# Fitting a nanobody to a mixed polar and aromatic site on a methyltransferase

This site, on a methyltransferase family protein from Actinomycetes, posed a problem of mixed chemistry. Aromatic and aliphatic side chains lay among acidic and basic ones, so a binder had to cover nonpolar surface without stranding charged groups. All structures and binding outcomes here were computed by a model, and none was measured.

Target sequence: MTRAEVAAAYDARAEEYVEKLGSLSQMAPQDRSTIATWRDATTGRLLDAGSGPGHWTDVLSDGGRREVLGVDGTPRFAASARQRFPHLHLAVADLAALPVATASVGGVLAWFSVIHTPPASVPATLSELARVLAPGGSLLLGFFDGEAGVPFEHTVLTAYHWSADALGVLLAEAGFVVERTASRQDPGARRQGELVARRASSGS

Starting nanobody (VHH): EVQLVESGGGQVETGGSLRLSCQASGSTISFFDMAWFRQRPGKEREFVATISSGSGSTTYGSSVKGRFTISRDNAKSTVYLQMNSLKPEDTAVYYCYARFFSFESWGQGTQVTVSS

Structure prediction before any mutation:
Amino acid sequence: MTRAEVAAAYDARAEEYVEKLGSLSQMAPQDRSTIATWRDATTGRLLDAGSGPGHWTDVLSDGGRREVLGVDGTPRFAASARQRFPHLHLAVADLAALPVATASVGGVLAWFSVIHTPPASVPATLSELARVLAPGGSLLLGFFDGEAGVPFEHTVLTAYHWSADALGVLLAEAGFVVERTASRQDPGARRQGELVARRASSGS
Amino acid sequence: EVQLVESGGGQVETGGSLRLSCQASGSTISFFDMAWFRQRPGKEREFVATISSGSGSTTYGSSVKGRFTISRDNAKSTVYLQMNSLKPEDTAVYYCYARFFSFESWGQGTQVTVSS
Repeated sequence: MTRAEVAAAYDARAEEYVEKLGSLSQMAPQDRSTIATWRDATTGRLLDAGSGPGHWTDVLSDGGRREVLGVDGTPRFAASARQRFPHLHLAVADLAALPVATASVGGVLAWFSVIHTPPASVPATLSELARVLAPGGSLLLGFFDGEAGVPFEHTVLTAYHWSADALGVLLAEAGFVVERTASRQDPGARRQGELVARRASSGS
Repeated sequence: EVQLVESGGGQVETGGSLRLSCQASGSTISFFDMAWFRQRPGKEREFVATISSGSGSTTYGSSVKGRFTISRDNAKSTVYLQMNSLKPEDTAVYYCYARFFSFESWGQGTQVTVSS
């Protein structure tokens, strides 16, 4: 499924999706802790790549103490996020073609943003994330942990598992150094992985 | 917000059956992986059963496998736990759980008491 088809499918269901996901208090506590801890360890401006209904963009904003842009391919998510979080800066765009200047952000969050992207197309997204990050900038990436590239059904869309090792290969090719990986399976949930990678600094 | 409300708990004799229901409000459950957990007296909350959103695959905790069946009715926004061949060690508060990416919601719980 293409990124445009994913965006269209979420847009058709966006009102129902947003109403159901409600509030930050209904996000898994460990995911909230992971994202907030990463935010606090990361300097500079932040990008929420695949911002959805805006709840992680709001966490990243840290009560307005951080400059954050949220980007999502789904117009209805952006509209709902603006209503729910009027203080956030949000844009609608393809993650492989971000409306963000080269080397302009210190950190990127990509929290389950690539799970519907066909594996062959993920390198283009990772290259775009690398482009917008300043050298030494940080990426936090969340994914469903399993055999990389293996599709599975998730709600109305096919999703893909990844592994930290498989993503690490693609990240290295895009100019990242992986610094930390972890996986977990909350009871009753699908196994998930996370990684932190740094945009390599060039001595040239 | 998505809220989950359990019902169908109560007292039953050993060997009996109960059917628990969990009604979602504010949402259809079609997006969610749904699960049941329980907390037995003096114990930590433990996994009982899960049913996935897409394929409807089910997984059971070892102590309930073969006796309990999880099912879902997306049209009614309801998930069920059919509990057969109940034992005193099944006495617990049973909690409904919904998960979608980082989103999770817990029900308030319903008491099941199995007497000899």

Numbering is sequential along each chain, with no antibody scheme applied. At the start, the binder's CDR1 lay against the target helix bearing Tyr17 and Lys20, while CDR3 reached from target Gln26 to Asp186. Each trial was compared with the current lead, initially the starting design.

## 1. F32Y

With F32Y in CDR1, the binder was predicted to bind worse, so the lead was unchanged. Phe32 had only grazed target Lys20, whereas tyrosine packed against it and hydrogen-bonded to its backbone. However, binder Val2 lost its contacts with target Lys20 and Gln26, and binder Phe100 left target His154. These losses may have outweighed the new bond.

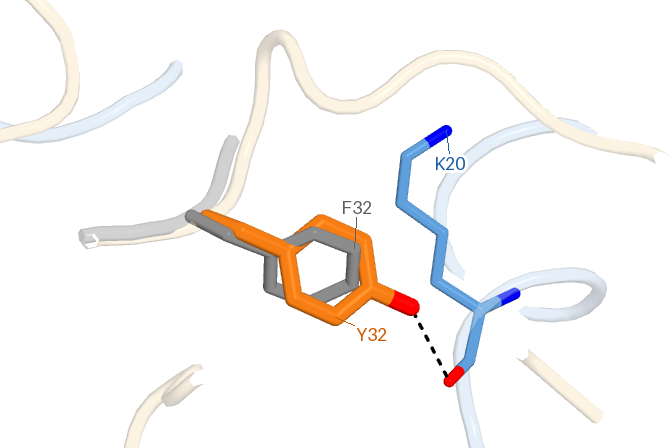
F32Y beside target Lys20, with the old side chain gray, the new one orange and target residues blue. In every panel, a dashed line is a polar contact in that particular model; only those that persist from model to model count as bonds in the text.

## 2. F101W

The CDR3 substitution F101W ranked lower and was dropped. Phe101 had nestled among target Phe112, Ile115, Phe144 and His154, but the tryptophan variant could not be placed reliably. The larger indole may have overfilled this pocket.

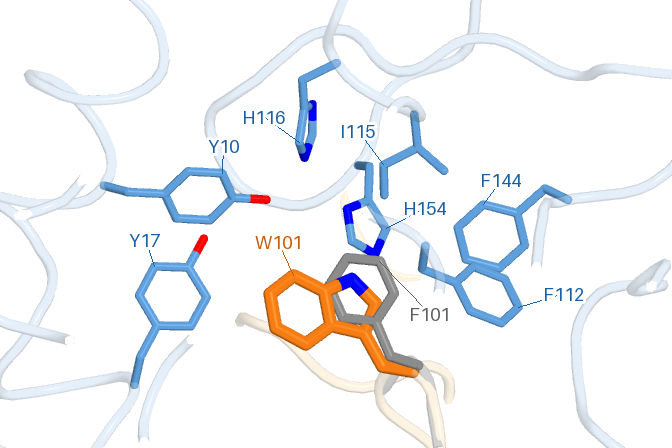
F101W among target residues including Phe112, Ile115, Phe144 and His154.

## 3. T28E, F31W, F101Y and E104K

Together, T28E and F31W in CDR1 with F101Y and E104K in CDR3 were far less likely to bind, by the model, and were discarded. No dependable pose emerged. The set put an acid beside target Glu16, enlarged both the ring against target Tyr17 and the ring in the pocket, and reversed a charge by target Ala28. Any of these could have contributed.

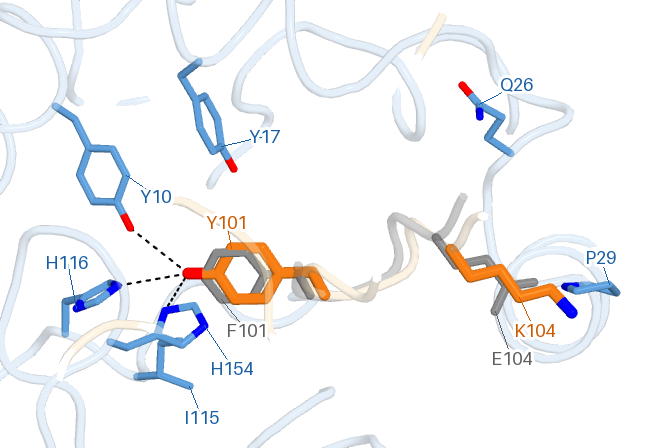
F101Y and E104K with target residues including Tyr17, Gln26, Ile115 and His154.

## 4. T28V

T28V in CDR1 ranked about level with the current lead and was not adopted. Threonine had rested on target Glu16, while the similarly sized valine only brushed target Arg13. Contacts appeared elsewhere without a net benefit, and the threonine hydroxyl seemed dispensable in this design.

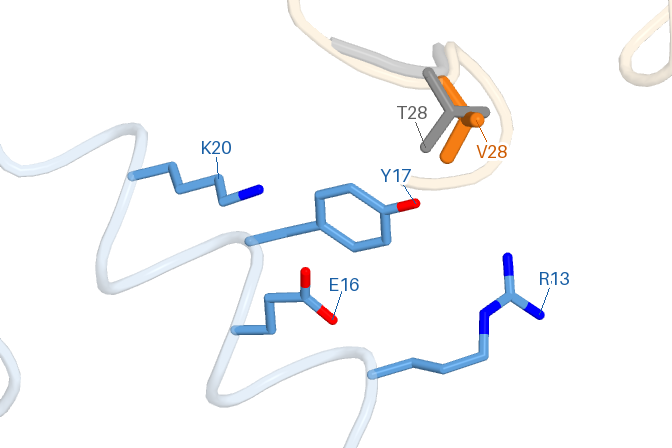
T28V near target Arg13, Glu16, Tyr17 and Lys20.

## 5. R99Y

R99Y in CDR3 was predicted to bind far worse and was rejected. Arg99 had formed a salt bridge with target Asp186 and a hydrogen bond with Gln192, despite the like charge of target Arg184 nearby. Neutral tyrosine could not reproduce the ion pair, which probably helps explain why the model found no convincing pose.

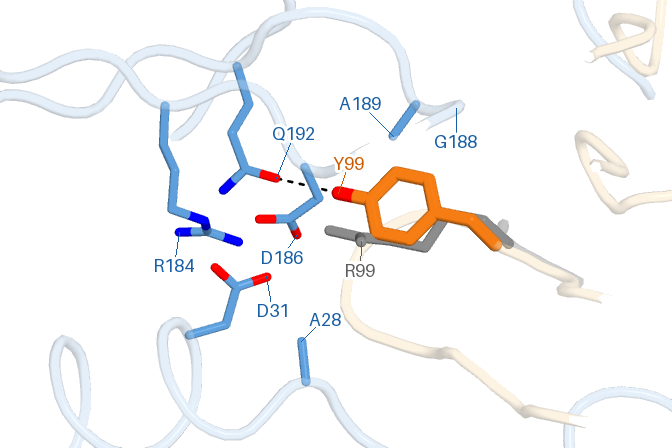
R99Y with target residues including Arg184, Asp186 and Gln192.

## 6. F101Q and E104L

Pairing F101Q with E104L in CDR3 gave a design that ranked higher and became the current lead. Of the pocket residues that phenylalanine had touched, Gln101 retained only target Phe112. Leu104 preserved glutamate's backbone hydrogen bond to target Gln26 and its packing on Ala28.

The contacts did not explain the gain. A flexible amide may have suited the pocket, or leucine may have covered target Ala28 more favorably than an acid, but neither substitution was tested alone.

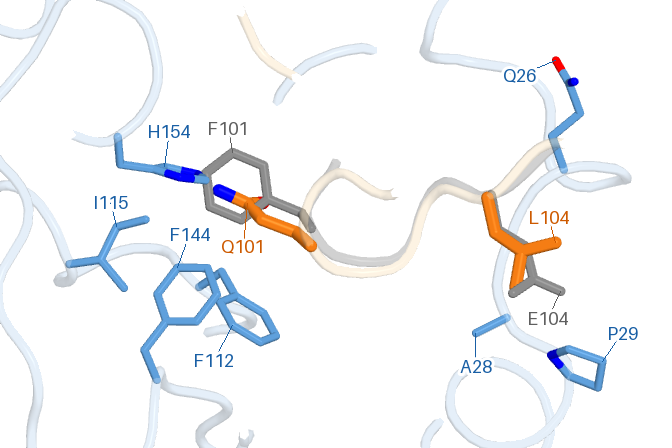
F101Q and E104L with target residues including Gln26, Ala28, Phe112 and Phe144.

## 7. S27D

S27D in CDR1 left predicted binding essentially unchanged, and serine stayed. Ser27 had packed against target Lys20, but aspartate hardly reached it. Placing an acid near a lysine was not enough to produce a salt bridge.

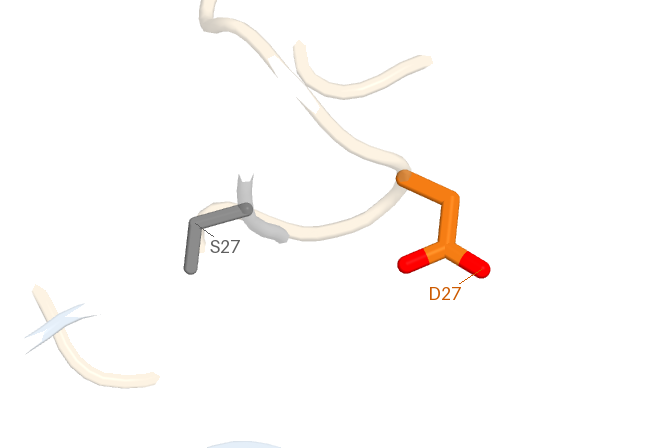
S27D, with the old binder laid onto the new pose and no target residue close enough to draw.

## 8. D33Y, Y97H, S102A and F103N

Combining D33Y in CDR1 with Y97H, S102A and F103N in CDR3 ranked far lower, and the lead held. The variant had no reliable pose. It lacked the acid that had paired with target Arg190, the tyrosine bonded to the backbone of target Pro187, the hydroxyl suited to target Asp31 and Trp111, and the ring against target Leu21 and Met27. The cost of each could not be separated.

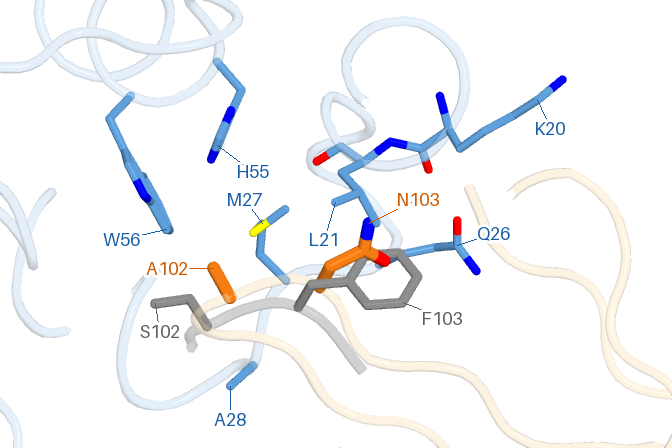
S102A and F103N, laid onto the earlier design's pose, near target Leu21, Met27, Ala28 and Trp56.

## 9. L104K

By the model, L104K in CDR3 made binding far less likely, so leucine remained. Leu104 had lain on target Ala28, with its backbone bonded to target Gln26, whereas lysine yielded no trustworthy pose. Since glutamate had also made those contacts, the difficulty was probably lysine's positive charge or reach, more than polarity itself. This substitution may also have contributed to the result of trial 3.

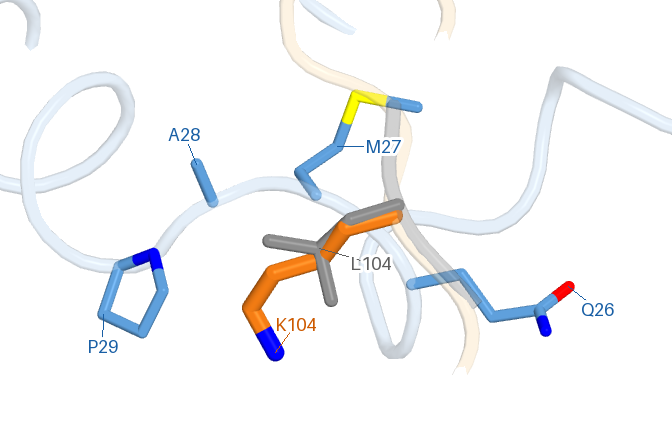
L104K beside target Gln26, Met27, Ala28 and Pro29.

## 10. S27A, F31P, Y97F and F103N

A variant carrying S27A and F31P in CDR1 and Y97F and F103N in CDR3 was predicted to bind far worse and was set aside. Its placement was uncertain. Proline removed the ring against target Tyr17 and Thr155 and may have distorted the loop, while positions 27 and 97 lost hydroxyls near target Lys20 and Pro187. As in trial 8, asparagine replaced a hydrophobic contact with target Leu21 and Met27, making F103N a recurring but unproven suspect.

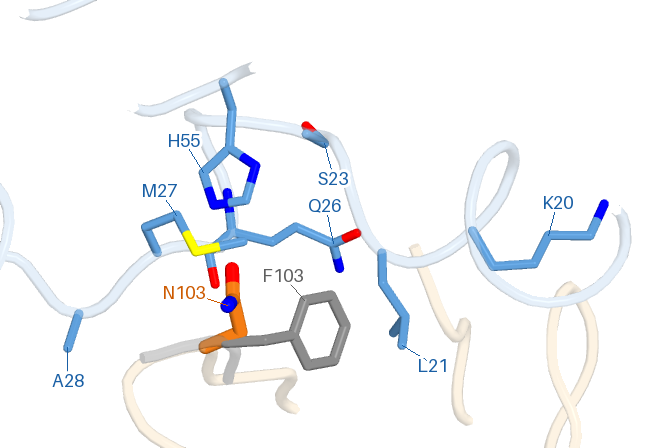
F103N, laid onto the earlier design's pose, near target Leu21, Gln26, Met27 and His55.

## 11. D33Y, T50D, R99I and S102R

D33Y in CDR1, T50D in CDR2, and R99I and S102R in CDR3 together ranked far lower and were not kept. The model could not settle on a pose. The binder had lost its salt-bridge partners for target Arg190 and Asp186 and gained an acid near target Gly188. Arginine might have complemented the charge of target Asp31, but was plausibly too large for the space Ser102 had occupied.

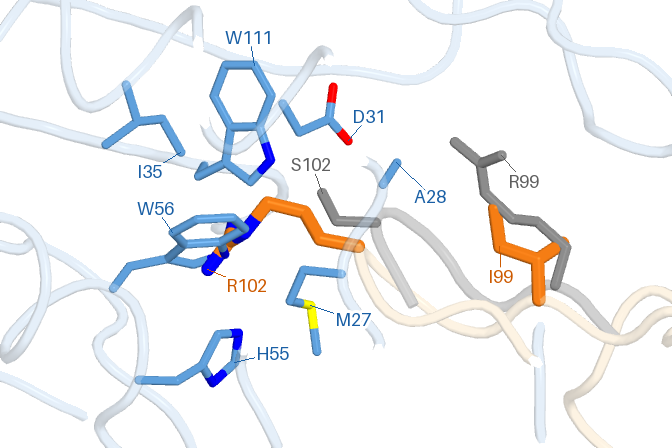
S102R and R99I, laid onto the earlier design's pose, with target residues including Asp31, Trp56 and Trp111.

## 12. S52F

S52F in CDR2 was predicted to bind better and was carried into the current lead. Serine had scarcely reached target Arg190, while phenylalanine packed on both Ala189 and Arg190. Binder Thr50 also gained a hydrogen bond to the backbone of target Gly188, although binder Phe37 and Tyr97 stopped packing on that glycine. The ring probably helped by covering the alanine and the arginine's long side chain.

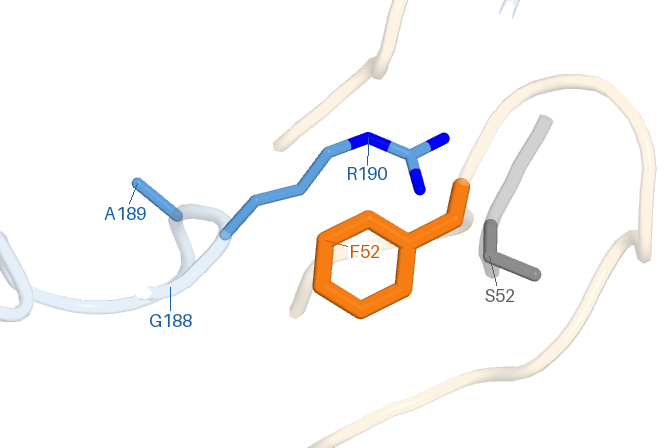
S52F beside target Gly188, Ala189 and Arg190.

## 13. G54I

G54I in CDR2 was less likely to bind, by the model, and glycine was retained. Isoleucine packed against target Glu153, which glycine had only skimmed. Meanwhile, binder Ser53 lost its backbone hydrogen bond to target Arg190, and binder Phe100 left target Tyr17. A branched hydrocarbon may have been a poor neighbor for the acid, or may have strained the loop.

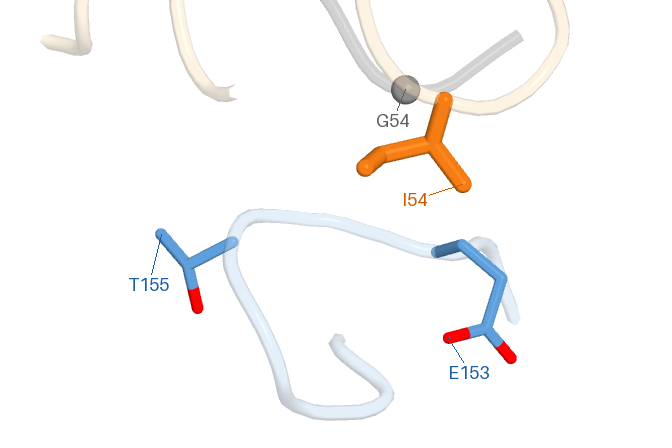
G54I near target Glu153 and Thr155.

## 14. F31L and G54S

The pair F31L in CDR1 and G54S in CDR2 ranked lower, leaving the lead in place. Leu31 kept phenylalanine's contacts with target Lys20 and Thr155 but lost Glu16 and Val156. Ser54 packed on target Glu153 and hydrogen-bonded to the backbone of Thr155, while binder Ser53 again lost its backbone bond to target Arg190. Reduced coverage at position 31 was a plausible cause, though it was not isolated.

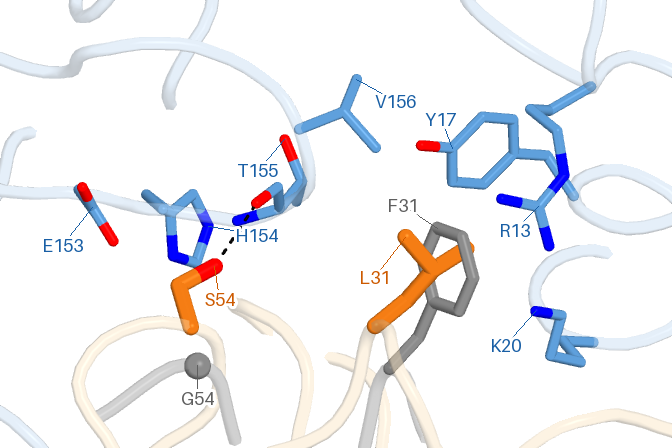
F31L and G54S with target residues including Lys20, Glu153, Thr155 and Val156.

## 15. F32Y, S53D, G54H and F100L

With F32Y in CDR1, S53D and G54H in CDR2, and F100L in CDR3, the binder was more likely to bind, by the model, and became the current lead. His54 spread across target Glu153, His154 and Thr155, bonding to the last one's backbone. Asp53 gave up serine's hydrogen bonds to target His154 and Arg190. Leu100 kept phenylalanine's packing except on target Thr155. Tyr32 bonded to the backbone of target Lys20, and the backbones of binder Thr28 and Ser30 also engaged that lysine.

Histidine's broad, polar contact may have offset the losses, but no single substitution could be credited. F32Y had ranked lower alone in trial 1, so either its context had changed or its companions outweighed it.

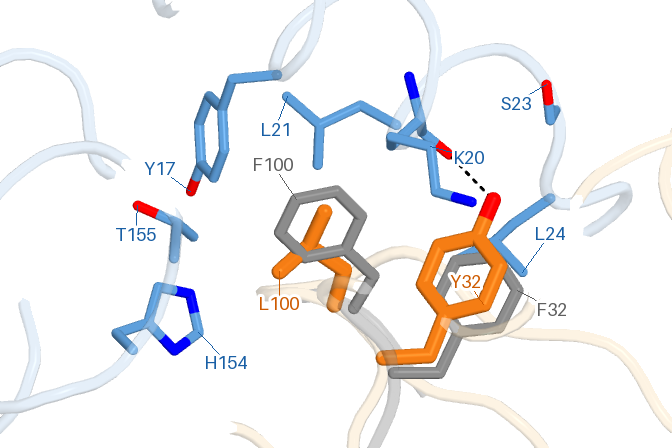
F100L and F32Y with target residues including Tyr17, Lys20, Leu21 and Leu24.

## 16. R99K and F103L

R99K with F103L, both in CDR3, was predicted to bind far worse and was not retained. Lysine kept the positive charge but lost arginine's salt bridge to target Asp186 and hydrogen bond to Gln192. Leucine still touched target Leu21, Leu24, Met27 and His55, but no longer reached Pro53 or Trp56. Preserving charge and hydrophobicity was apparently insufficient without the original shapes.

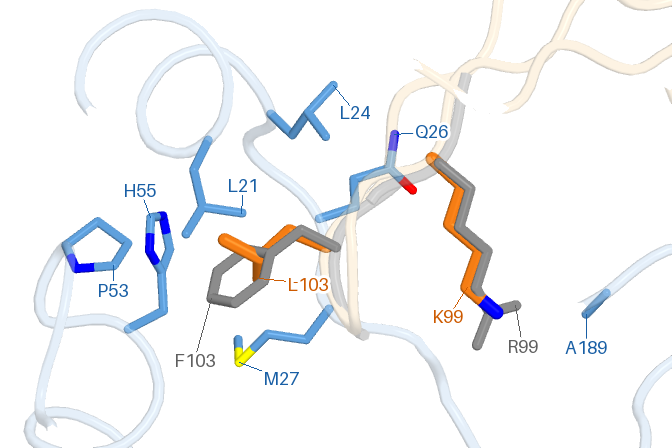
R99K and F103L with target residues including Leu21, Met27, Pro53 and Ala189.

## What the predictions favored

The best design came from trial 15 and carried F32Y, S52F, S53D, G54H, F100L, F101Q and E104L. It ranked far higher than the start, and its interface was modelled with confidence.

Final sequence: EVQLVESGGGQVETGGSLRLSCQASGSTISFYDMAWFRQRPGKEREFVATIFDHSGSTTYGSSVKGRFTISRDNAKSTVYLQMNSLKPEDTAVYYCYARLQSFLSWGQGTQVTVSS

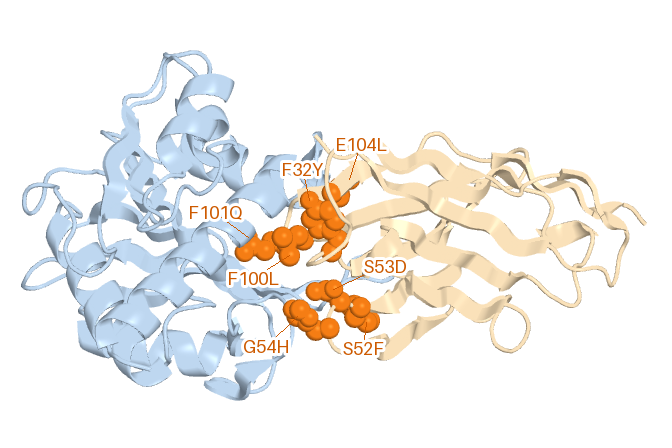
The final complex, with the target pale blue, the binder pale orange and side chains differing from the start as orange spheres.

The predictions favored a binder anchored through CDR3, with arginine at 99 for target Asp186 and Gln192, a small hydroxyl at 102 for target Asp31 and Trp111, and a phenyl ring at 103 for the patch around target Leu21, Met27 and Trp56. The evidence for 102 and 103 came from contacts and combined substitutions. Glutamine at 101, finally hydrogen-bonded to target Tyr17, and leucine at 104 were favored as a pair.

Around that core, the clearest single gain was an aromatic ring at binder position 52 against target Ala189 and Arg190. The best model also used Phe31 against the target's Tyr17 helix, Asp33 opposite target Arg190, and His54 along the target loop from Glu153 to Thr155. The predictions argued against tryptophan at binder position 101, lysine at 104, isoleucine at 54 and replacing Arg99.